# Editing a Minibinder Against a Sulfurimonas Hpt Domain

The target was an Hpt domain-containing protein from Sulfurimonas.

Target sequence: MNYLINLKDIADELDFDVEDVEMIMDSFMEESKSNLKQLKIAVESNDIEQITQSSHAIKGSASNILLNDITSAAKEIEDNTREGNSIDYMGKYIKLEKLLQGLIDEE

Starting binder: EEEEEEEEEEEAEELIRLLRRLLRKLRRKIRRRRRGGDDDDDENREIIREGKELRESIREAIRSRNFSELREVMFEAVGFLRFFRELERRR

Computed backbone of the complex, before any changes:
Amino acid sequence: MNYLINLKDIADELDFDVEDVEMIMDSFMEESKSNLKQLKIAVESNDIEQITQSSHAIKGSASNILLNDITSAAKEIEDNTREGNSIDYMGKYIKLEKLLQGLIDEE
Amino acid sequence: EEEEEEEEEEEAEELIRLLRRLLRKLRRKIRRRRRGGDDDDDENREIIREGKELRESIREAIRSRNFSELREVMFEAVGFLRFFRELERRR
């Protein structure tokens, strides 16, 4: 996987080897693809509980590896569902998808 | 179908190797904190307790070889080690 972000900066910040950070990022991308698919389905079906769960999972893993923009986007979705707010969840999903796609060079 | 199972087992084995490295890091961090150990700080004792609980969760995930559990504890370990590094910077 070719990442467009500086894995060495993350490795230095977390005191990990760059190889370990790459494995962590690969695992994050796999998990996030699954959660993003579930999030889209949940938004399309207005399944609020599943929107909360899917966005929470993305937020947690992104936060642990310092992906702040992705963390904030997922947190916004999660917080609004827990507060019972009616927002454009499809629009927020699209923003989150674009941020995740922006991590890698080509799909 | 057999091809997909084989790929998951290979990914689980790679994750287990990473988790064993993270366990070593976690053990070192806990040991250093205990050796600094005239510190009666309730916060420090709670951090050590949480670290020990995480070590056990990692061991349980490794024994289960469940890929989802392995990924979950891996991210928890990364987050906890990041938290430890943040504490070290405050000194």

Every structure and every effect on binding here was predicted by computer, not measured.

## Round 1: F75L

With F75L applied, predicted binding fell below that of the incumbent, our best design so far, which was simply the starting binder. Phe75, on the binder's third helix, had nestled against the target's Ser27, Phe28, Glu31 and Ser61, its backbone hydrogen-bonded to Asn64. With leucine, the binder could not be placed reliably, suggesting that the broad ring served as an anchor.

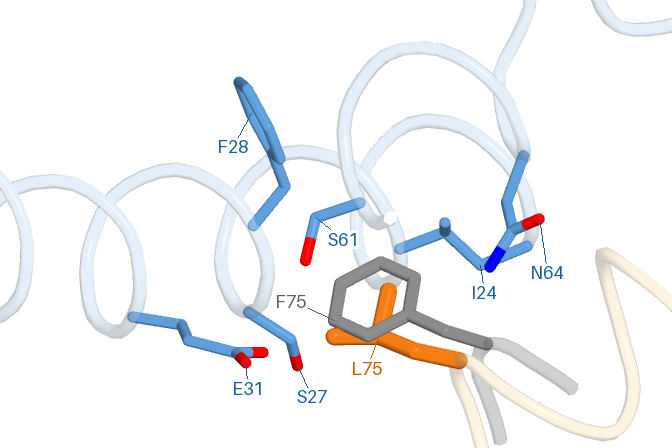
F75L near the target's Ser27, Phe28, Glu31 and Ser61, with the old side chain gray, the new one orange and target residues blue. The close-ups each come from a single predicted structure, whose polar contacts are dashed; the text counts only contacts that most of the models share.

## Round 2: R82H and R85L

As a result of R82H and R85L, predicted affinity increased, and the variant became the incumbent. On the third helix, both arginines had hydrogen-bonded to the target's backbone, Arg82 at Ser63 and Arg85 at Asp12 and Glu13. Those bonds vanished, leaving His82 against the target's Leu14, and Leu85 against Leu14 and Asp15. Perhaps compact, less charged groups suited that greasy leucine, though we cannot credit either edit alone.

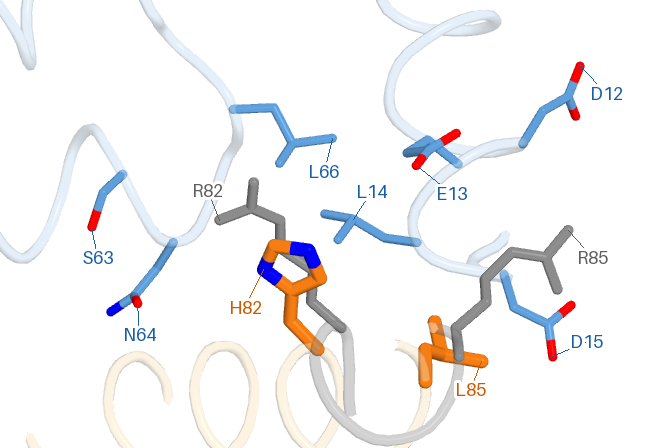
R82H and R85L beside the target's Asp12 to Asp15, Ser63 and Leu66.

## Round 3: R71E and M74Q

The variant combining R71E and M74Q was predicted to be a weaker binder than the incumbent. On the third helix, Arg71 had touched the target's Ser27 and formed a salt bridge with Glu30; glutamate held no lasting contact. Met74 had rested on the target's Ile24, which glutamine merely grazed. Reversing a charge or making a hydrophobic contact polar could each have been responsible.

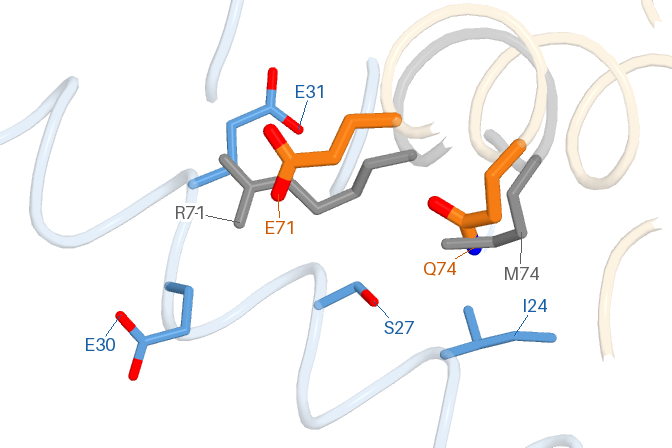
R71E and M74Q with the target's Ile24, Ser27, Glu30 and Glu31.

## Round 4: R63A

R63A yielded a binder predicted to grip about as firmly as the incumbent, which stayed. On the binder's second helix, neither arginine nor alanine engaged the target consistently, so there was apparently little to lose.

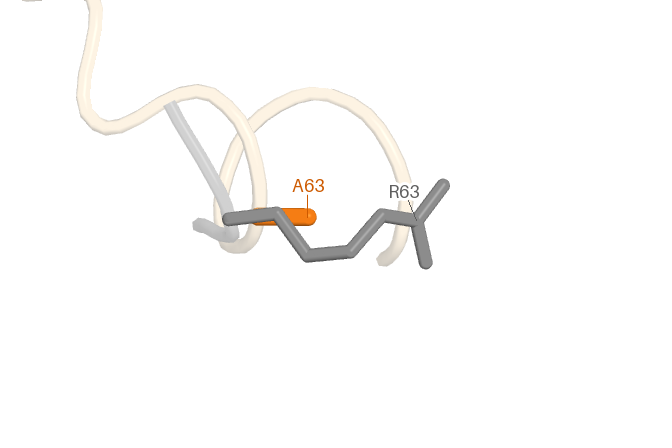
R63A, with no target residue close enough to draw.

## Round 5: L22I

Between the incumbent and the L22I variant, neither was clearly the better predicted binder, so leucine remained. From the binder's first helix, both residues leaned on the target's Phe16. They are equally large and similarly hydrophobic, which fitted the unchanged contact.

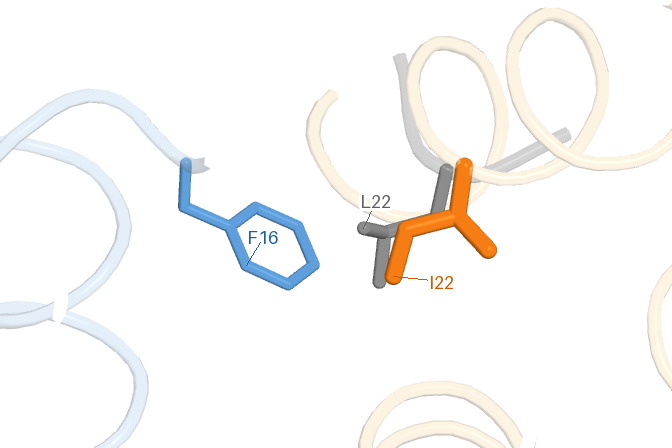
L22I beside the target's Phe16.

## Round 6: V78I

According to the prediction, the V78I variant bound worse than the incumbent. Val78, on the third helix, had sat against the target's Phe16 and Ile24. Isoleucine kept both and reached Asn64, while the binder's Glu86 moved away from the target's like-charged Glu13. That sounds helpful, so the contacts did not explain the loss; possibly the extra carbon crowded a snug site.

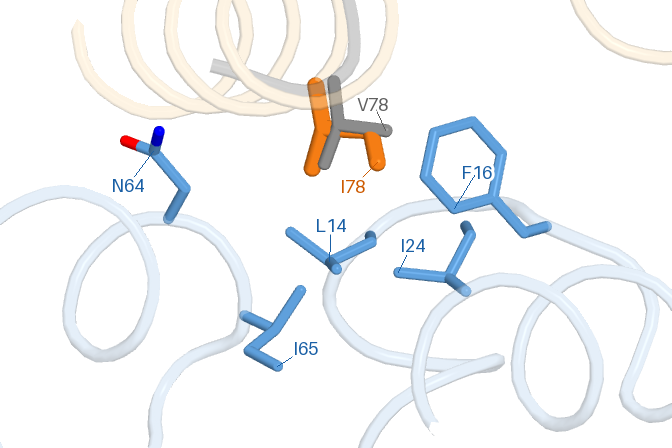
V78I among the target's Leu14, Phe16, Ile24, Asn64 and Ile65.

## Round 7: R24K

With R24K applied, predicted binding was essentially maintained, and the incumbent stood. This first-helix position had no persistent target contact with either residue, and its positive charge was preserved.

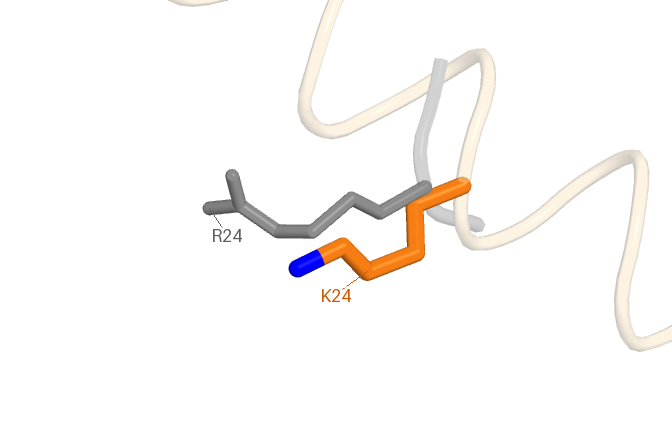
R24K, with no target residue within drawing range.

## Round 8: R71N

After R71N, predicted affinity held roughly level, and the edit was not kept. The binder gave up arginine's salt bridge to the target's Glu30, but asparagine hydrogen-bonded to Ser27. One polar interaction seemed able to stand in for another.

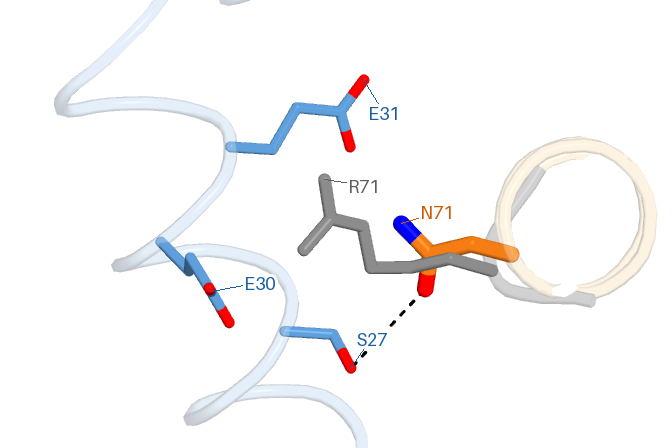
R71N facing the target's Ser27, Glu30 and Glu31.

## Round 9: F67L

The F67L variant was the stronger predicted binder and replaced the incumbent. Phe67, on the third helix, had only brushed the target's Glu30, and leucine made no regular contact. Meanwhile, the binder's Glu11 no longer lay close to Glu30. Less repulsion may have helped, although the same relief had accompanied the loss in round 3.

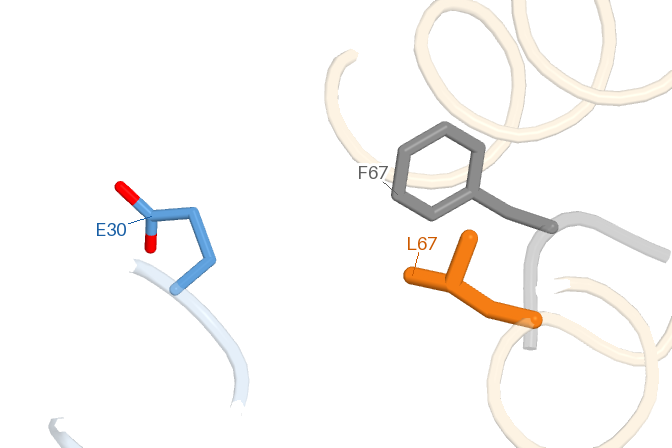
F67L near the target's Glu30.

## Round 10: R89Y

R89Y yielded a binder predicted to grip less firmly than the incumbent. Near the end of the third helix, Arg89 had held the target's Glu13 through both a salt bridge and a hydrogen bond to its backbone. Uncharged tyrosine kept neither, which probably accounted for the decline.

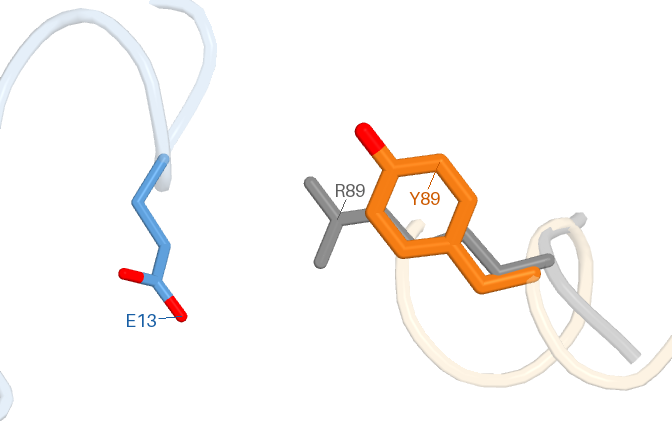
R89Y beside the target's Glu13.

## Round 11: G79F

Of the incumbent and the G79F variant, the better predicted binder was the incumbent, by a wide margin. Gly79, on the third helix, had scarcely touched the target's Asn64; phenylalanine pressed against it, as did the binder's Val78. But look at the cost: Phe75 lost the target's Ser61 and its hydrogen bond to Asn64, and the binder's Leu18 lost Ile24. The ring likely wedged the surfaces apart.

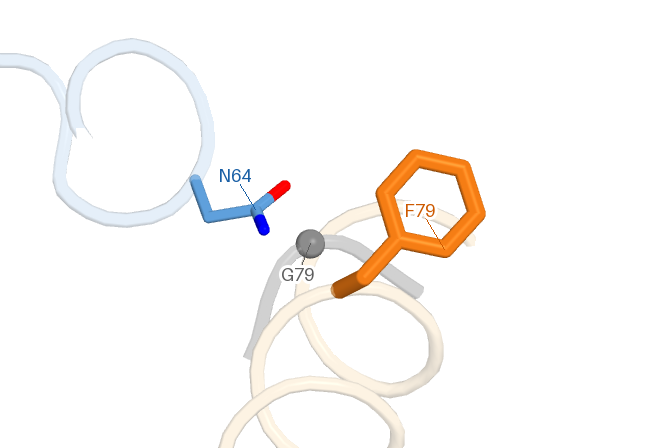
G79F next to the target's Asn64.

## Round 12: R71L

According to the prediction, the R71L variant bound far worse than the incumbent. By now the binder's Arg71 only skimmed the target's Ser27, Glu30 and Glu31, and leucine skimmed Ser27 alone. So small a contact change hardly explained the drop, though a hydrophobic group might have been a poor neighbor for this polar, acidic patch.

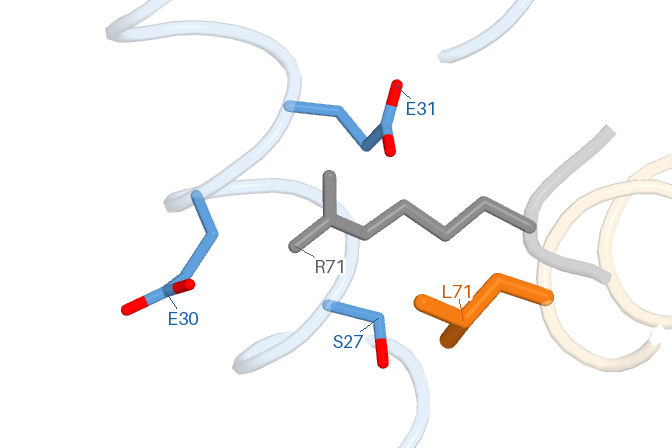
R71L opposite the target's Ser27, Glu30 and Glu31.

## Round 13: R71I

With R71I applied, predicted binding was reduced, and arginine stayed. Isoleucine traded arginine's light touches for packing against the target's Glu31. The binder's Lys25 gained a salt bridge to Asp15, but its Leu85 left that residue, and its Glu11 again approached the target's Glu30. Taken with asparagine and leucine, this suggested that position 71 preferred a hydrogen-bond donor to a hydrocarbon.

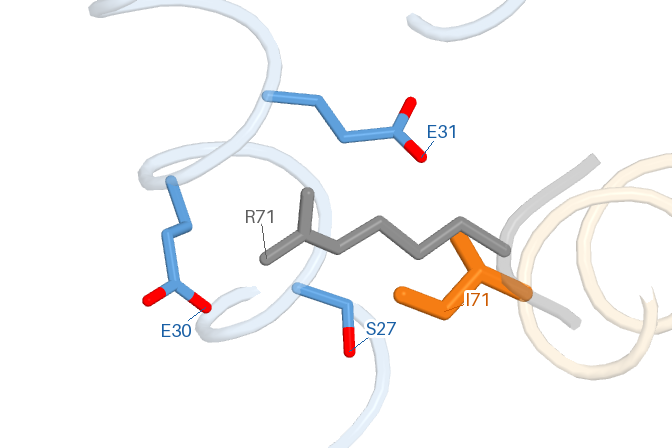
R71I with the target's Ser27, Glu30 and Glu31.

## Round 14: E11Q and L81A

As a result of E11Q and L81A, predicted affinity decreased, and both were discarded. On the first helix, Gln11 lost glutamate's faint contact with the target's Ser27. On the third, Leu81 had covered the target's Phe16, whereas alanine met Ile10, Glu13 and Leu14 as the whole binder shifted. The binder's Glu14 and Leu18 left Met23, and Leu18 moved from Ile24 to Phe16. Losing leucine's bulk plausibly allowed the slide, but the edits were not tested separately.

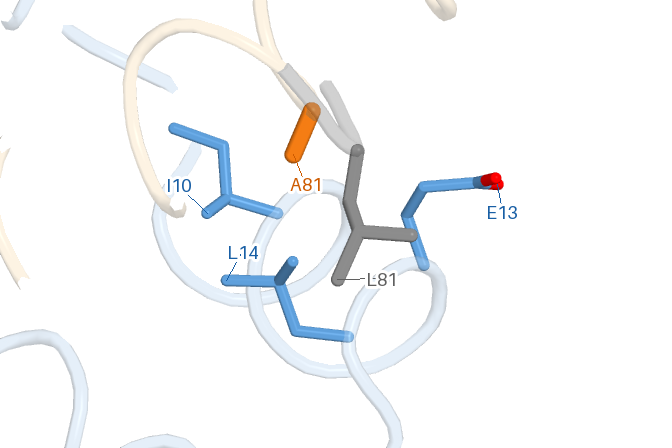
L81A near the target's Ile10, Glu13 and Leu14, with the old binder laid onto the new pose.

## Round 15: E76H

The E76H variant was predicted to be neither appreciably stronger nor weaker, so the incumbent remained. Both side chains only grazed the target's Asn64 from the third helix, and charge seemed to matter little there.

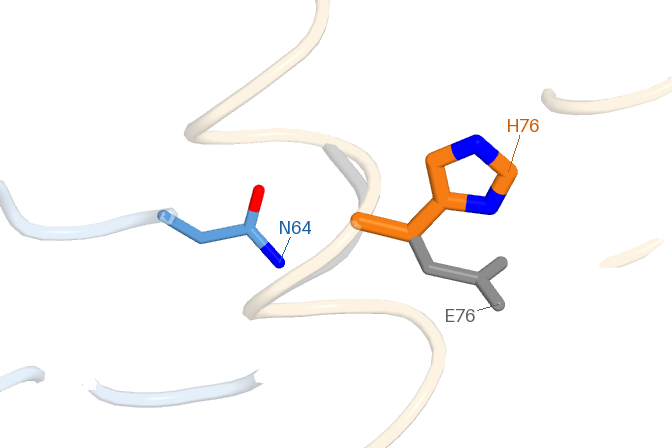
E76H near the target's Asn64.

## Round 16: H82Y

H82Y yielded a binder predicted to hold the target less firmly than the incumbent. Tyrosine, like histidine, lay against the target's Leu14 and Leu66, but the binder's Leu85, one turn along, lost Asp15. The larger ring may have disturbed the fit around it.

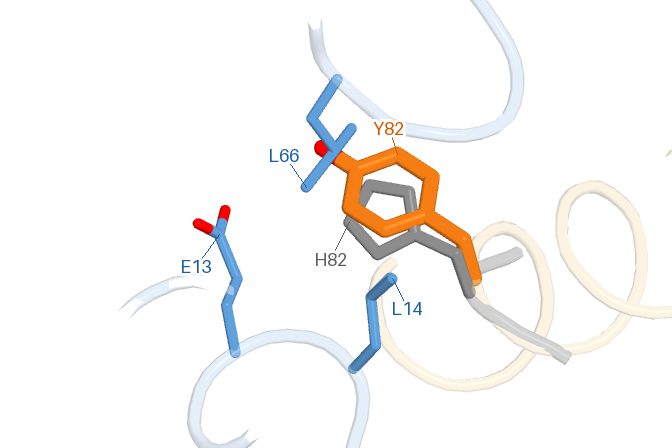
H82Y among the target's Glu13, Leu14 and Leu66.

## Round 17: L22I

Of the incumbent and its L22I variant, the better predicted binder was the variant, which took over. Isoleucine still rested on the target's Phe16, while the binder's Val78 gained contact with Leu14 and its His82 hydrogen-bonded to Glu13. Remember that this edit made no clear difference in round 5, before F67L. Its altered branching may have helped the helices settle only in this background, or the difference may have reflected variation between predictions.

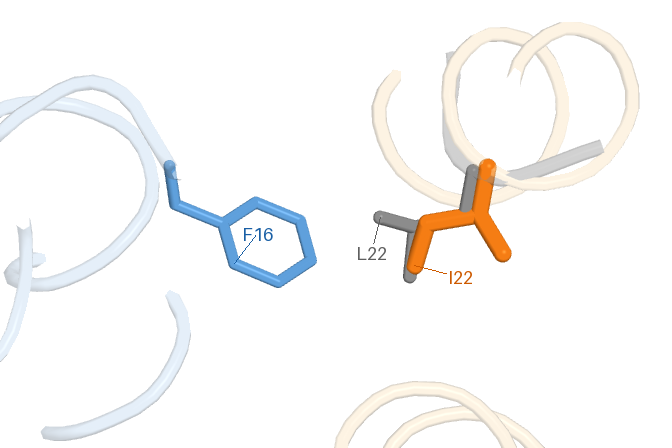
L22I against the target's Phe16.

## Round 18: E14K and R90A

According to the prediction, the variant with E14K and R90A bound worse, and the incumbent stayed. On the first helix, Lys14 lay against the target's Met23 just as glutamate had. At the binder's tail, neither Arg90 nor alanine had a stable target contact. The contacts offered no explanation, and neither edit could be singled out.

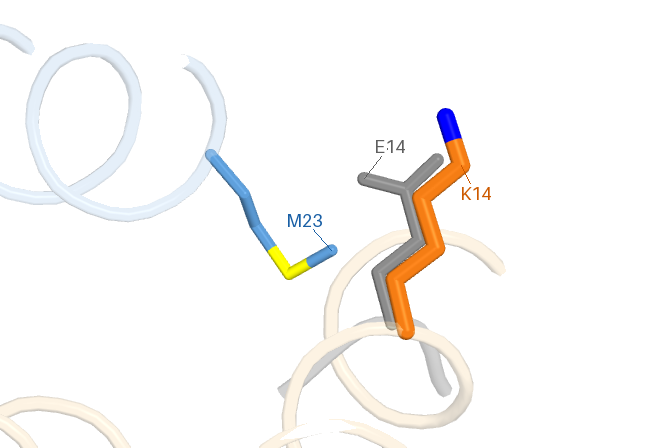
E14K beside the target's Met23.

## What the predictions favored

The best design came from round 17 and carried L22I, F67L, R82H and R85L. It was predicted to bind far better than the starting binder, with a confidently modelled interface.

Final binder: EEEEEEEEEEEAEELIRLLRRILRKLRRKIRRRRRGGDDDDDENREIIREGKELRESIREAIRSRNLSELREVMFEAVGFLHFFLELERRR

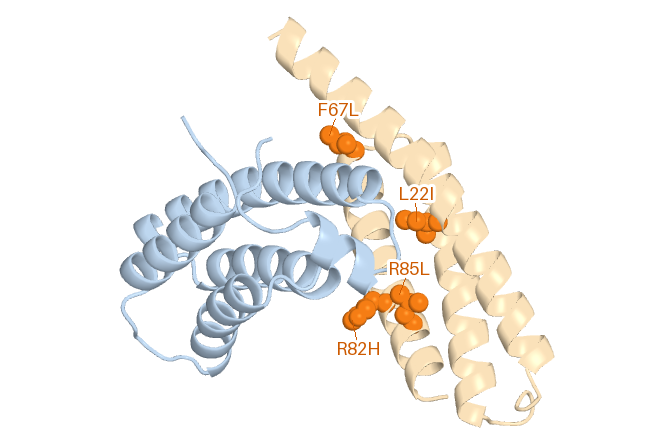
The final complex, with the target pale blue, the binder pale orange and side chains that differ from the start as orange spheres.

So what did this target want? The predictions favored a hydrophobic center: the binder's Leu18, Ile22, Met74, Val78 and Leu81 over the target's Phe16 and Ile24, with an aromatic ring at 75 against Phe28 and its neighbors. Around the target's Leu14, they favored His82 and Leu85 as a pair, and at the binder's periphery, leucine over phenylalanine at 67.

Along the acidic rim, they favored Arg89 against the target's Glu13 and a hydrogen-bond donor, arginine or asparagine, at binder position 71. The binder's Arg21 and Lys25 also held the target's Asp20 and the Asp15 backbone, though neither was edited.

The things to avoid, on these predictions, were extra bulk at binder positions 78, 82 and especially 79, a smaller side chain at 75 and probably 81, hydrocarbons at 71, and loss of the positive charge at 89.